# Side-chain replacements in a minibinder against a Rhodospirillales hydrogenase

The surface covered by the binder consisted largely of helices rich in leucine, isoleucine and alanine, together with the target's N-terminus and neighboring strands and loops. Charged side chains lay among these nonpolar patches. The target was a hydrogenase from Rhodospirillales, possibly a single domain of it, and the binder was a helical protein of 94 residues.

Target sequence: MCLGIPMQVLETDGFTARCTGRGEERRVNVMLIEDVPEGGWVLVHLDRAVRPLEAEEVEPLNRALDAILLAAKGENVDHLFADLIEKATA

Starting binder: SEYIEMLREALENMEKQGSKAYKVIKKYLKDPPPKVKEVIERVIKKAGEEPAAELFLAHMALHAYLGPAPGEDPEKKEKAEKLFIDLAEAYLAQ

Predicted complex (target, then binder):
């Protein structure tokens, strides 16, 4: 995966963390970022935590990832971005 | 790669369908905010002339647009730009 995905920390020892997100569970290297407590979120790229994520960052990121998957299947994804489209056409 | 092919197919489908989201993304990419323009140029340089660079940037612009429209709420705009840059930097580091 070339793009980072949001994953939630289930347990951590400060070195690695068991994380879940987007239907996956992974052991993620967290040594190079500040501590993220259990229940917190991290941006994961290539099994390494790039940085913590704030809660409000998670849903937009997942929506963009969902849009790519749905569009690749041929589905129209404008409904995922109705607010953005409305602002751009106002 | 498999991810790049998925991005290409997604973009082709959105364009073929006349997706309004696609049009907004392309408009953003033509005139990006100054803070993100530099990282966009670096991504294009790393990816070369491949359609994958345009698809990656379209995806990242889509994410940046999930916050407020550019210029509306400075704090939300700054957060969206930071996330866009962080995602682009993760790509550049691979």
């Amino acid at each position: 995966m070339c793009l980072g995905i949001p994953m939630q920390v289930l347990e951590t020892d400060g070195f690695t963390a068991r994380c879940t997100g987007r239907g996956e569970e992974r052991r993620v290297n967290v040594m190079l970022i500040e501590d993220v407590p259990e229940g917190g979120w991290v941006l994961v790229h290539l099994d390494r935590a790039v940085r913590p994520l704030e809660a409000e960052e998670v849903e937009p990121l997942n929506r963009a990832l969902d849009a790519i998957l749905l569009a690749a299947k041929g589905e129209n994804v404008d409904h995922l971005f109705a607010d953005l489209i409305e602002k751009a056409t106002a | 790669s498999e991810y790049i092919e998925m991005l290409r197919e997604a973009l082709e489908n959105m364009e073929k369908q006349g997706s309004k989201a696609y049009k907004v993304i392309k408009k953003y990419l033509k005139d990006p905010p100054p803070k993100v323009k530099e990282v966009i140029e670096r991504v294009i340089k790393k990816a070369g002339e491949e359609p994958a660079a345009e698809l990656f940037l379209a995806h990242m612009a889509l994410h940046a647009y999930l916050g407020p429209a550019p210029g509306e709420d400075p704090e939300k705009k700054e957060k969206a730009e930071k996330l866009f840059i962080d995602l682009a930097e993760a790509y550049l580091a691979q």

All structures and binding effects described here were predicted by computer, and none was measured. Each design was made from the best binder so far, called the reference, and compared with it. Every replacement was in the binder.

## Phenylalanine in place of Leu66

The binder bearing phenylalanine in place of Leu66 was predicted to stick to the target about as well as the starting reference. Leucine had rested against the target's Pro60 and Phe81, whereas the aromatic ring found no steady partner. The contacts did not explain why this loss was tolerated. Leucine was kept.

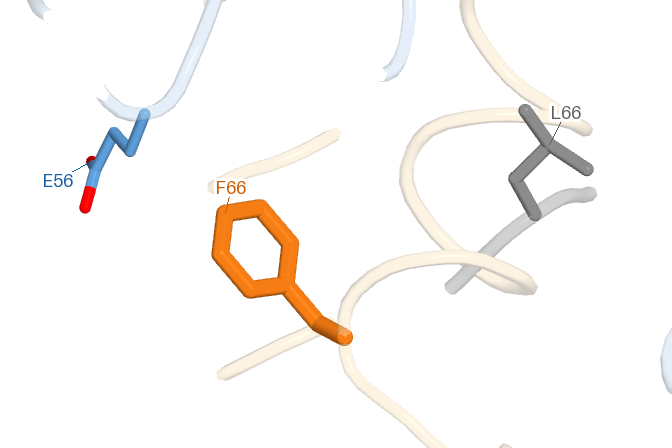
Phenylalanine (orange) in place of Leu66 (gray), with the old binder laid onto the new pose and target Glu56 in blue. These views use one predicted model apiece and draw its polar contacts as dashes; only those that persist from model to model count as bonds in the text.

## Methionine in place of Ser1, threonine in place of Ala21

With methionine in place of Ser1 and threonine in place of Ala21, predicted binding improved. Position 1 made no steady contact either way. In helix 2, threonine preserved alanine's backbone hydrogen bond to target Asp78 and its contact with target Phe81, and added a hydrogen bond to that aspartate. Its hydroxyl and methyl groups plausibly suited a site that was part polar, part nonpolar. Both replacements entered the reference.

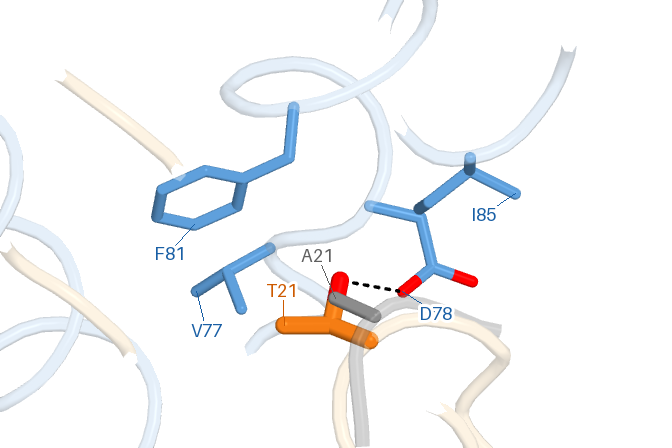
Threonine in place of Ala21, with target Val77, Asp78, Phe81 and Ile85.

## Serine in place of Asn13, proline in place of Leu83

The variant with serine in place of Asn13 and proline in place of Leu83 was expected to bind far less tightly than the reference. Asparagine had hydrogen-bonded to the target backbone at Ala71 and Ala72, but the shorter serine reached only Ala71. Position 83 exchanged target Glu57 for Leu61, and the pose shifted. Proline, lacking an amide hydrogen, may have disturbed helix 5, although neither replacement was tested separately.

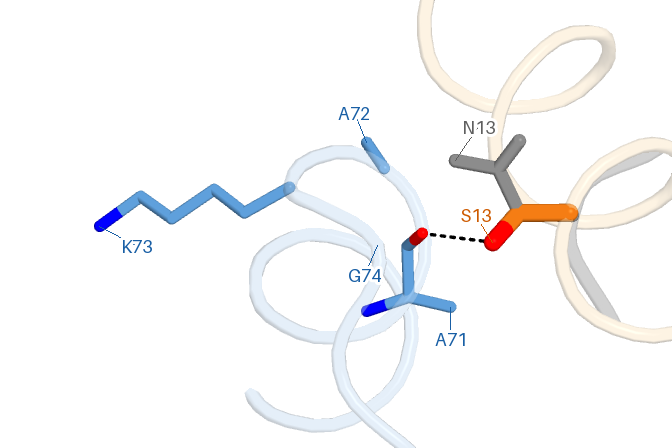
Serine in place of Asn13, with target Ala71, Ala72, Lys73 and Gly74.

## Lysine in place of Glu54

With lysine in place of Glu54, computed recognition of the target was poorer than in the reference. The glutamate, in helix 4, had lain against target Cys2, Leu3 and Ile68, while lysine made no lasting contact. Lost packing was a likely cause, though the reversed charge may also have mattered.

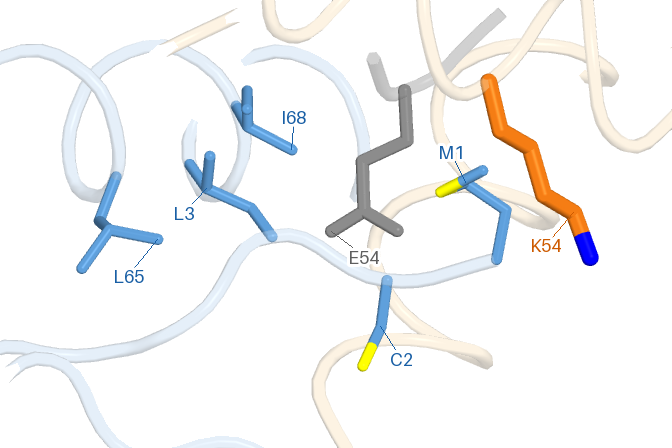
Lysine in place of Glu54, with target Met1, Cys2, Leu3, Leu65 and Ile68.

## Leucine in place of Val24, serine in place of His63

The binder bearing leucine in place of Val24 and serine in place of His63 was predicted to stick better than the reference. Valine, in helix 2, had only grazed target Ala88, whereas the longer leucine settled against both Ala88 and Leu84. In helix 4, serine largely gave up histidine's contact with the same Leu84. The replacements may therefore have been complementary, and both were carried forward.

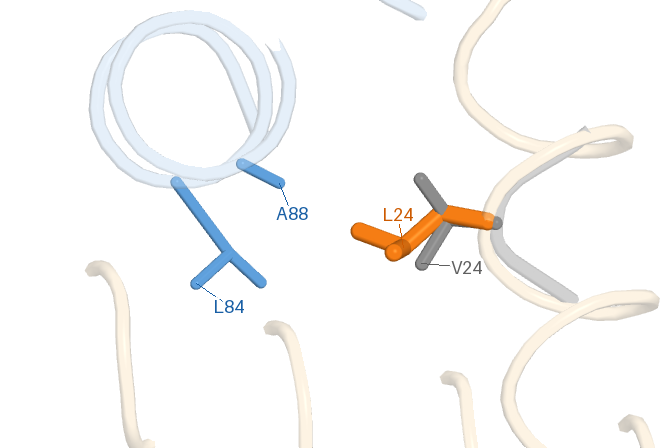
Leucine in place of Val24, with target Leu84 and Ala88.

## Serine in place of Met1

Serine in place of Met1 restored the binder's original first residue, and modelled binding improved. Neither side chain touched the target steadily, so local contacts offered no explanation. The pose shifted, bringing binder Leu24 against target Ile85 and binder Phe56 against target Leu3, while binder Glu54 left target Cys2. This design became the reference, and it suggested that Thr21, rather than methionine, had supplied their earlier joint gain.

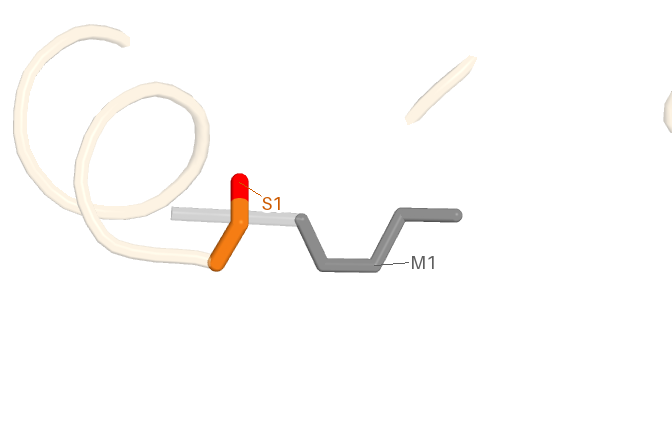
Serine in place of the binder's Met1, with no target residue near enough to draw.

## Tyrosine in place of His59

Taken alone, tyrosine in place of His59 was expected to give looser binding than the reference. Both rings reached from helix 4 to target Leu3 and Ile68. Tyrosine also met target Leu65, and its hydrogen bond went to the backbone of Gly4 instead of Leu3. Binder Tyr3, Met6 and Gln17 lost contacts, suggesting that the larger ring fitted at the expense of helix 1.

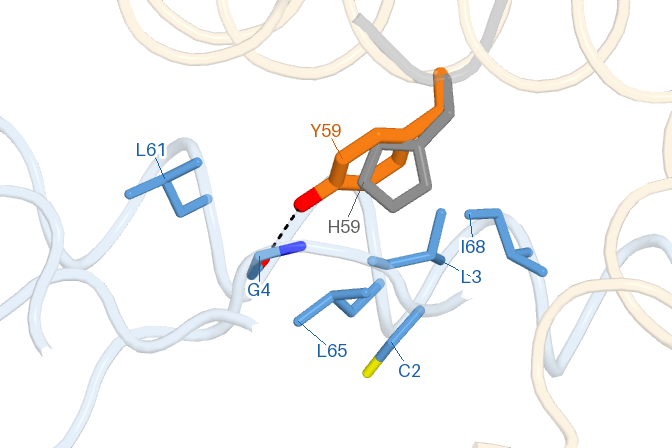
Tyrosine in place of His59, with target residues including Leu3, Gly4, Leu65 and Ile68.

## Valine in place of Leu62, phenylalanine in place of Leu87

With valine in place of Leu62 and phenylalanine in place of Leu87, predicted recognition was far poorer than in the reference. Leu62 had spanned target Ile68 and Phe81, but valine touched Pro60 instead. Phenylalanine retained Leu87's contacts with target Leu3 and Leu43 and added Leu61. The lost packing at position 62 seemed the likelier cause, although crowding by the ring could not be excluded.

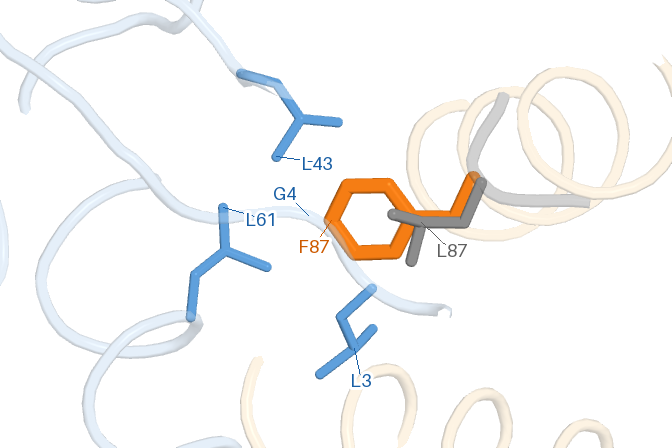
Phenylalanine in place of Leu87, with target Leu3, Gly4, Leu43 and Leu61.

## Isoleucine in place of Leu24, valine in place of Leu62

The binder bearing isoleucine in place of Leu24 and valine in place of Leu62 was predicted to stick far worse than the reference. Isoleucine kept the same target partners, Leu84, Ile85 and Ala88. Valine again left target Ile68 and Phe81, this time for Ala64. Its presence in both large losses implicated this shorter, β-branched residue without isolating its effect.

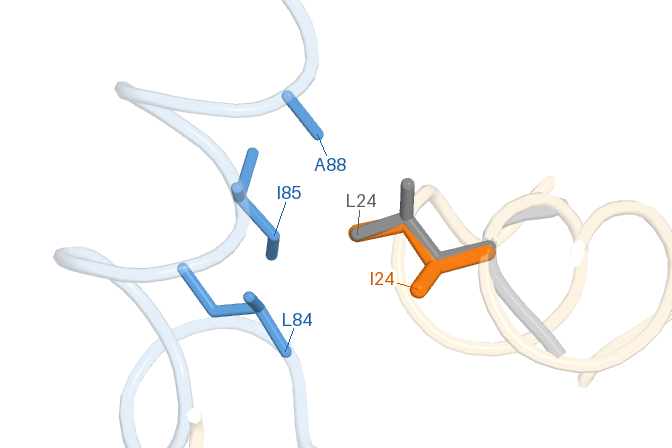
Isoleucine in place of Leu24, with target Leu84, Ile85 and Ala88.

## Lysine in place of Tyr3, methionine in place of Gly67

With lysine in place of Tyr3 and methionine in place of Gly67, computed binding worsened greatly. Tyrosine had covered the target's Met1 and Cys2, and lysine found no steady partner. The loop glycine had made a backbone hydrogen bond to target Arg63, whereas methionine leaned on Glu57 and Pro60. Either the missing ring or the loss of glycine's conformational freedom could have been responsible.

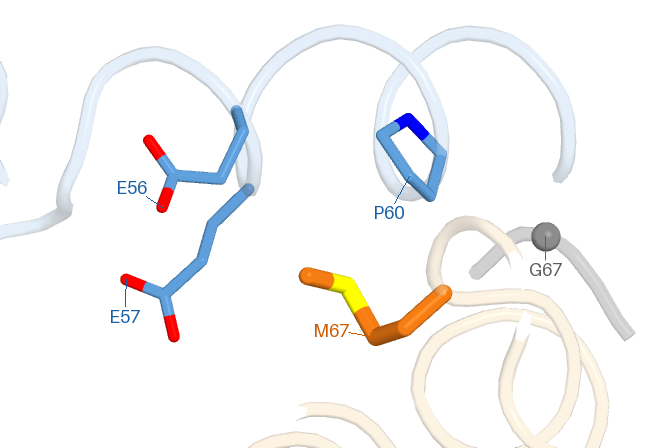
Methionine in place of Gly67, with the old binder laid onto the new pose beside target Glu56, Glu57 and Pro60.

## Alanine in place of Leu7, leucine in place of Ala69

The variant with alanine in place of Leu7 and leucine in place of Ala69 was expected to bind less tightly than the reference. Position 7 still met target Ile68, though with a smaller side chain. At loop position 69, leucine kept target Leu84 but lost the contact with Asp83 and the backbone hydrogen bond to Lys87. Either replacement may have contributed.

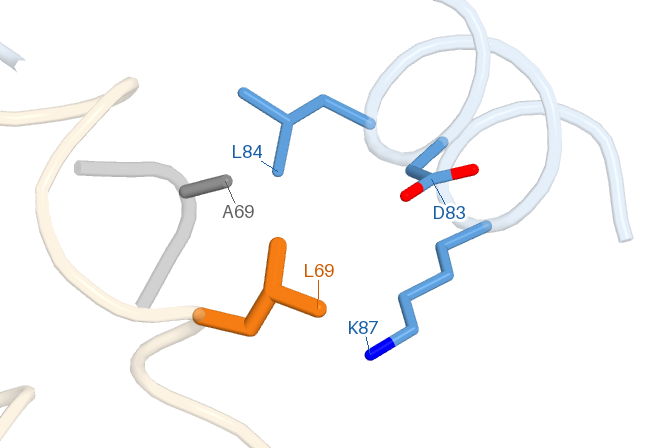
Leucine in place of Ala69, with target Asp83, Leu84 and Lys87.

## Arginine in place of Leu87

With arginine in place of Leu87, modelled recognition was far poorer than in the reference. Leucine had extended from helix 5 to target Leu3 and Leu43. Arginine met Leu43 and Leu61 but left Leu3, as did binder Met60. Placing a charged group among these leucines probably cost it hydration without supplying a compensating partner.

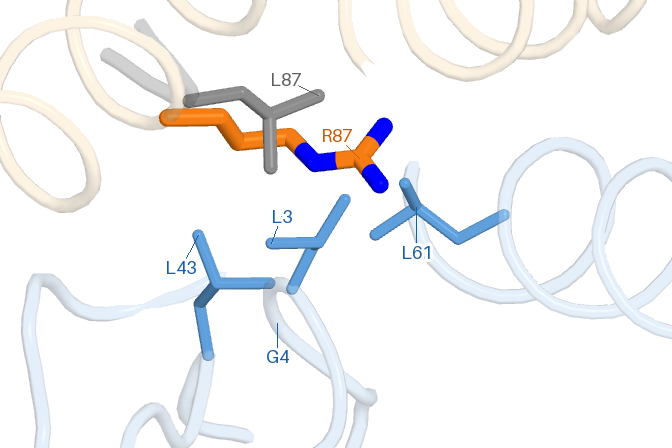
Arginine in place of Leu87, with target Leu3, Gly4, Leu43 and Leu61.

## Arginine in place of Lys79

The binder bearing arginine in place of Lys79 was predicted to stick about as well as the reference. Lysine had formed a salt bridge with target Glu56, while arginine merely brushed Glu57. The bridge apparently contributed little, as often happens when water competes for both charges. The reference stayed unchanged.

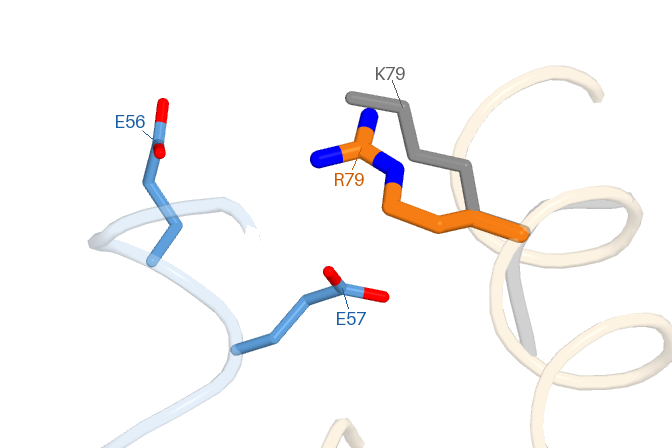
Arginine in place of Lys79, with target Glu56 and Glu57.

## Tryptophan in place of Met6, serine in place of Tyr91

With tryptophan in place of Met6 and serine in place of Tyr91, predicted binding held roughly level. Tryptophan kept methionine's contact with target Leu69 but lost Ile68. Serine traded a glancing contact with target His45 for a hydrogen bond to the backbone of Cys2. Gains and losses may have cancelled, and neither replacement was adopted.

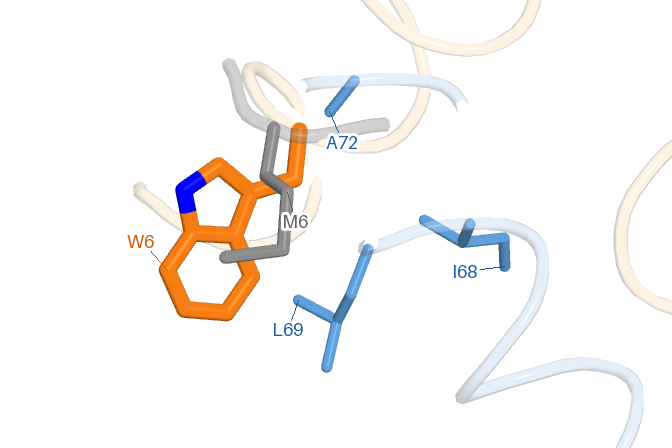
Tryptophan in place of Met6, with target Ile68, Leu69 and Ala72.

## Lysine in place of Leu87

Taken alone, lysine in place of Leu87 was expected to give far weaker binding than the reference. Lysine hydrogen-bonded to the backbone of target Gly4 but abandoned Leu3 and Leu43. As with arginine, a charged side chain seemed a poor substitute for leucine on this hydrophobic patch.

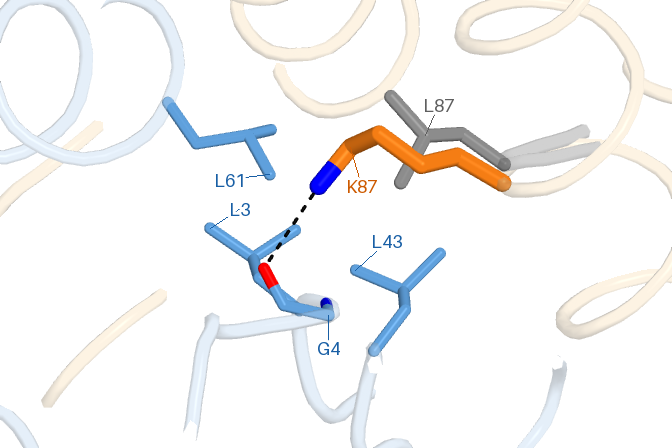
Lysine in place of Leu87, with target Leu3, Gly4, Leu43 and Leu61.

## Arginine in place of Lys20

With arginine in place of Lys20, computed recognition was about equal to that of the reference. Both residues made a backbone hydrogen bond to target Asp78 and lay against Ile85, presumably through their similar aliphatic stems. Binder His59 lost its hydrogen bond to target Leu3, suggesting that this bond was dispensable. Lysine was retained.

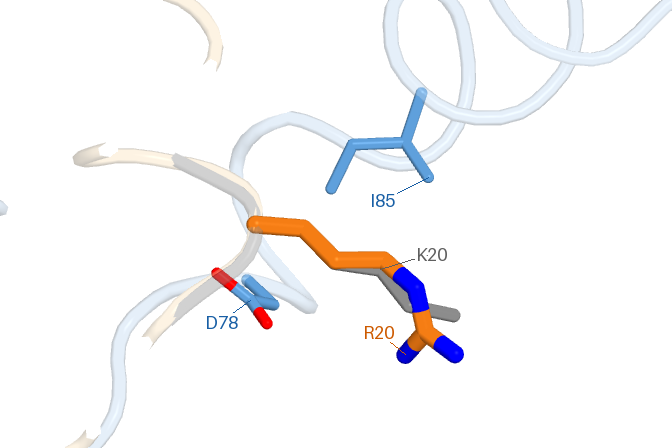
Arginine in place of Lys20, with target Asp78 and Ile85.

## Glycine in place of Lys20, asparagine in place of Asp86

The binder bearing glycine in place of Lys20 and asparagine in place of Asp86 was predicted to stick worse than the reference. Glycine kept the backbone bond to target Asp78 but lost Ile85, and it may have loosened helix 2. Neutral asparagine still touched target Arg51 but could not reproduce aspartate's salt bridge. These possible costs could not be separated.

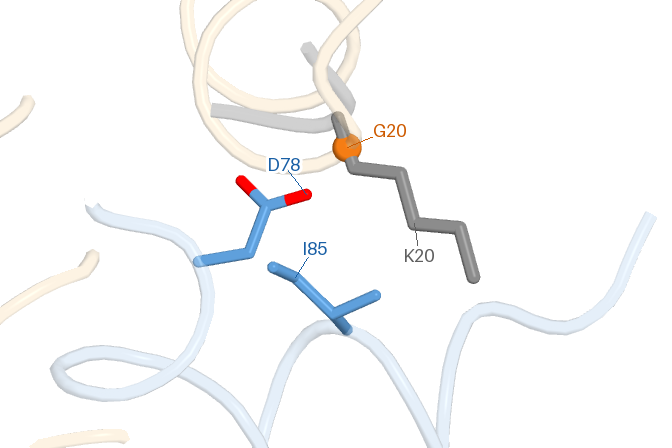
Glycine in place of Lys20, with target Asp78 and Ile85.

## The final design and the target's preferences

The best design was the reference established when serine returned to position 1. It differed from the start by threonine in place of Ala21, leucine in place of Val24 and serine in place of His63. It was predicted to bind far better than the starting binder, through a confidently modelled interface.

Final binder: SEYIEMLREALENMEKQGSKTYKLIKKYLKDPPPKVKEVIERVIKKAGEEPAAELFLAHMALSAYLGPAPGEDPEKKEKAEKLFIDLAEAYLAQ

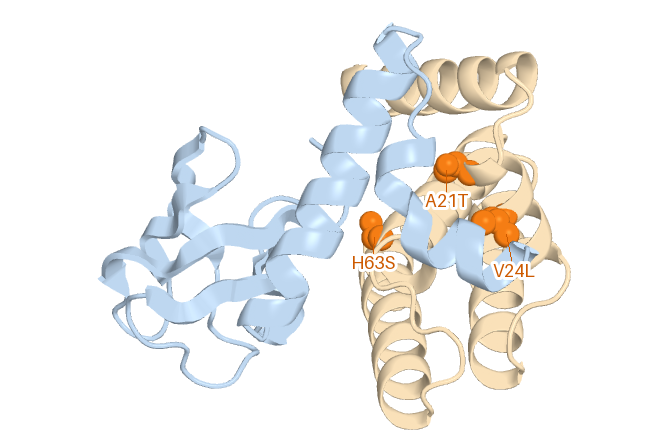
The final complex, with the target pale blue, the binder pale orange and the side chains that differ from the start as orange spheres.

The predictions favored a hydrophobic interface built around the binder's leucines: Leu87 against target Leu3 and Leu43, Leu62 against target Ile68 and Phe81, and Leu24 against target Leu84, Ile85 and Ala88. The evidence was most direct for position 87, since the other two changed only in pairs. Polar anchors accompanied this packing, notably a small hydroxyl-bearing side chain at binder position 21 beside target Asp78. Histidine was preferred to tyrosine at binder position 59, and paired designs tentatively supported keeping the binder's Tyr3, Asn13 and Asp86 and its small loop residues Gly67 and Ala69.

Binder positions 20 and 79 accepted either lysine or arginine, and position 66 accepted either leucine or phenylalanine. The predictions argued against positive charge at binder positions 87 and 54 and, less directly, against valine at 62 and the helix-weakening residues proline at 83 and glycine at 20.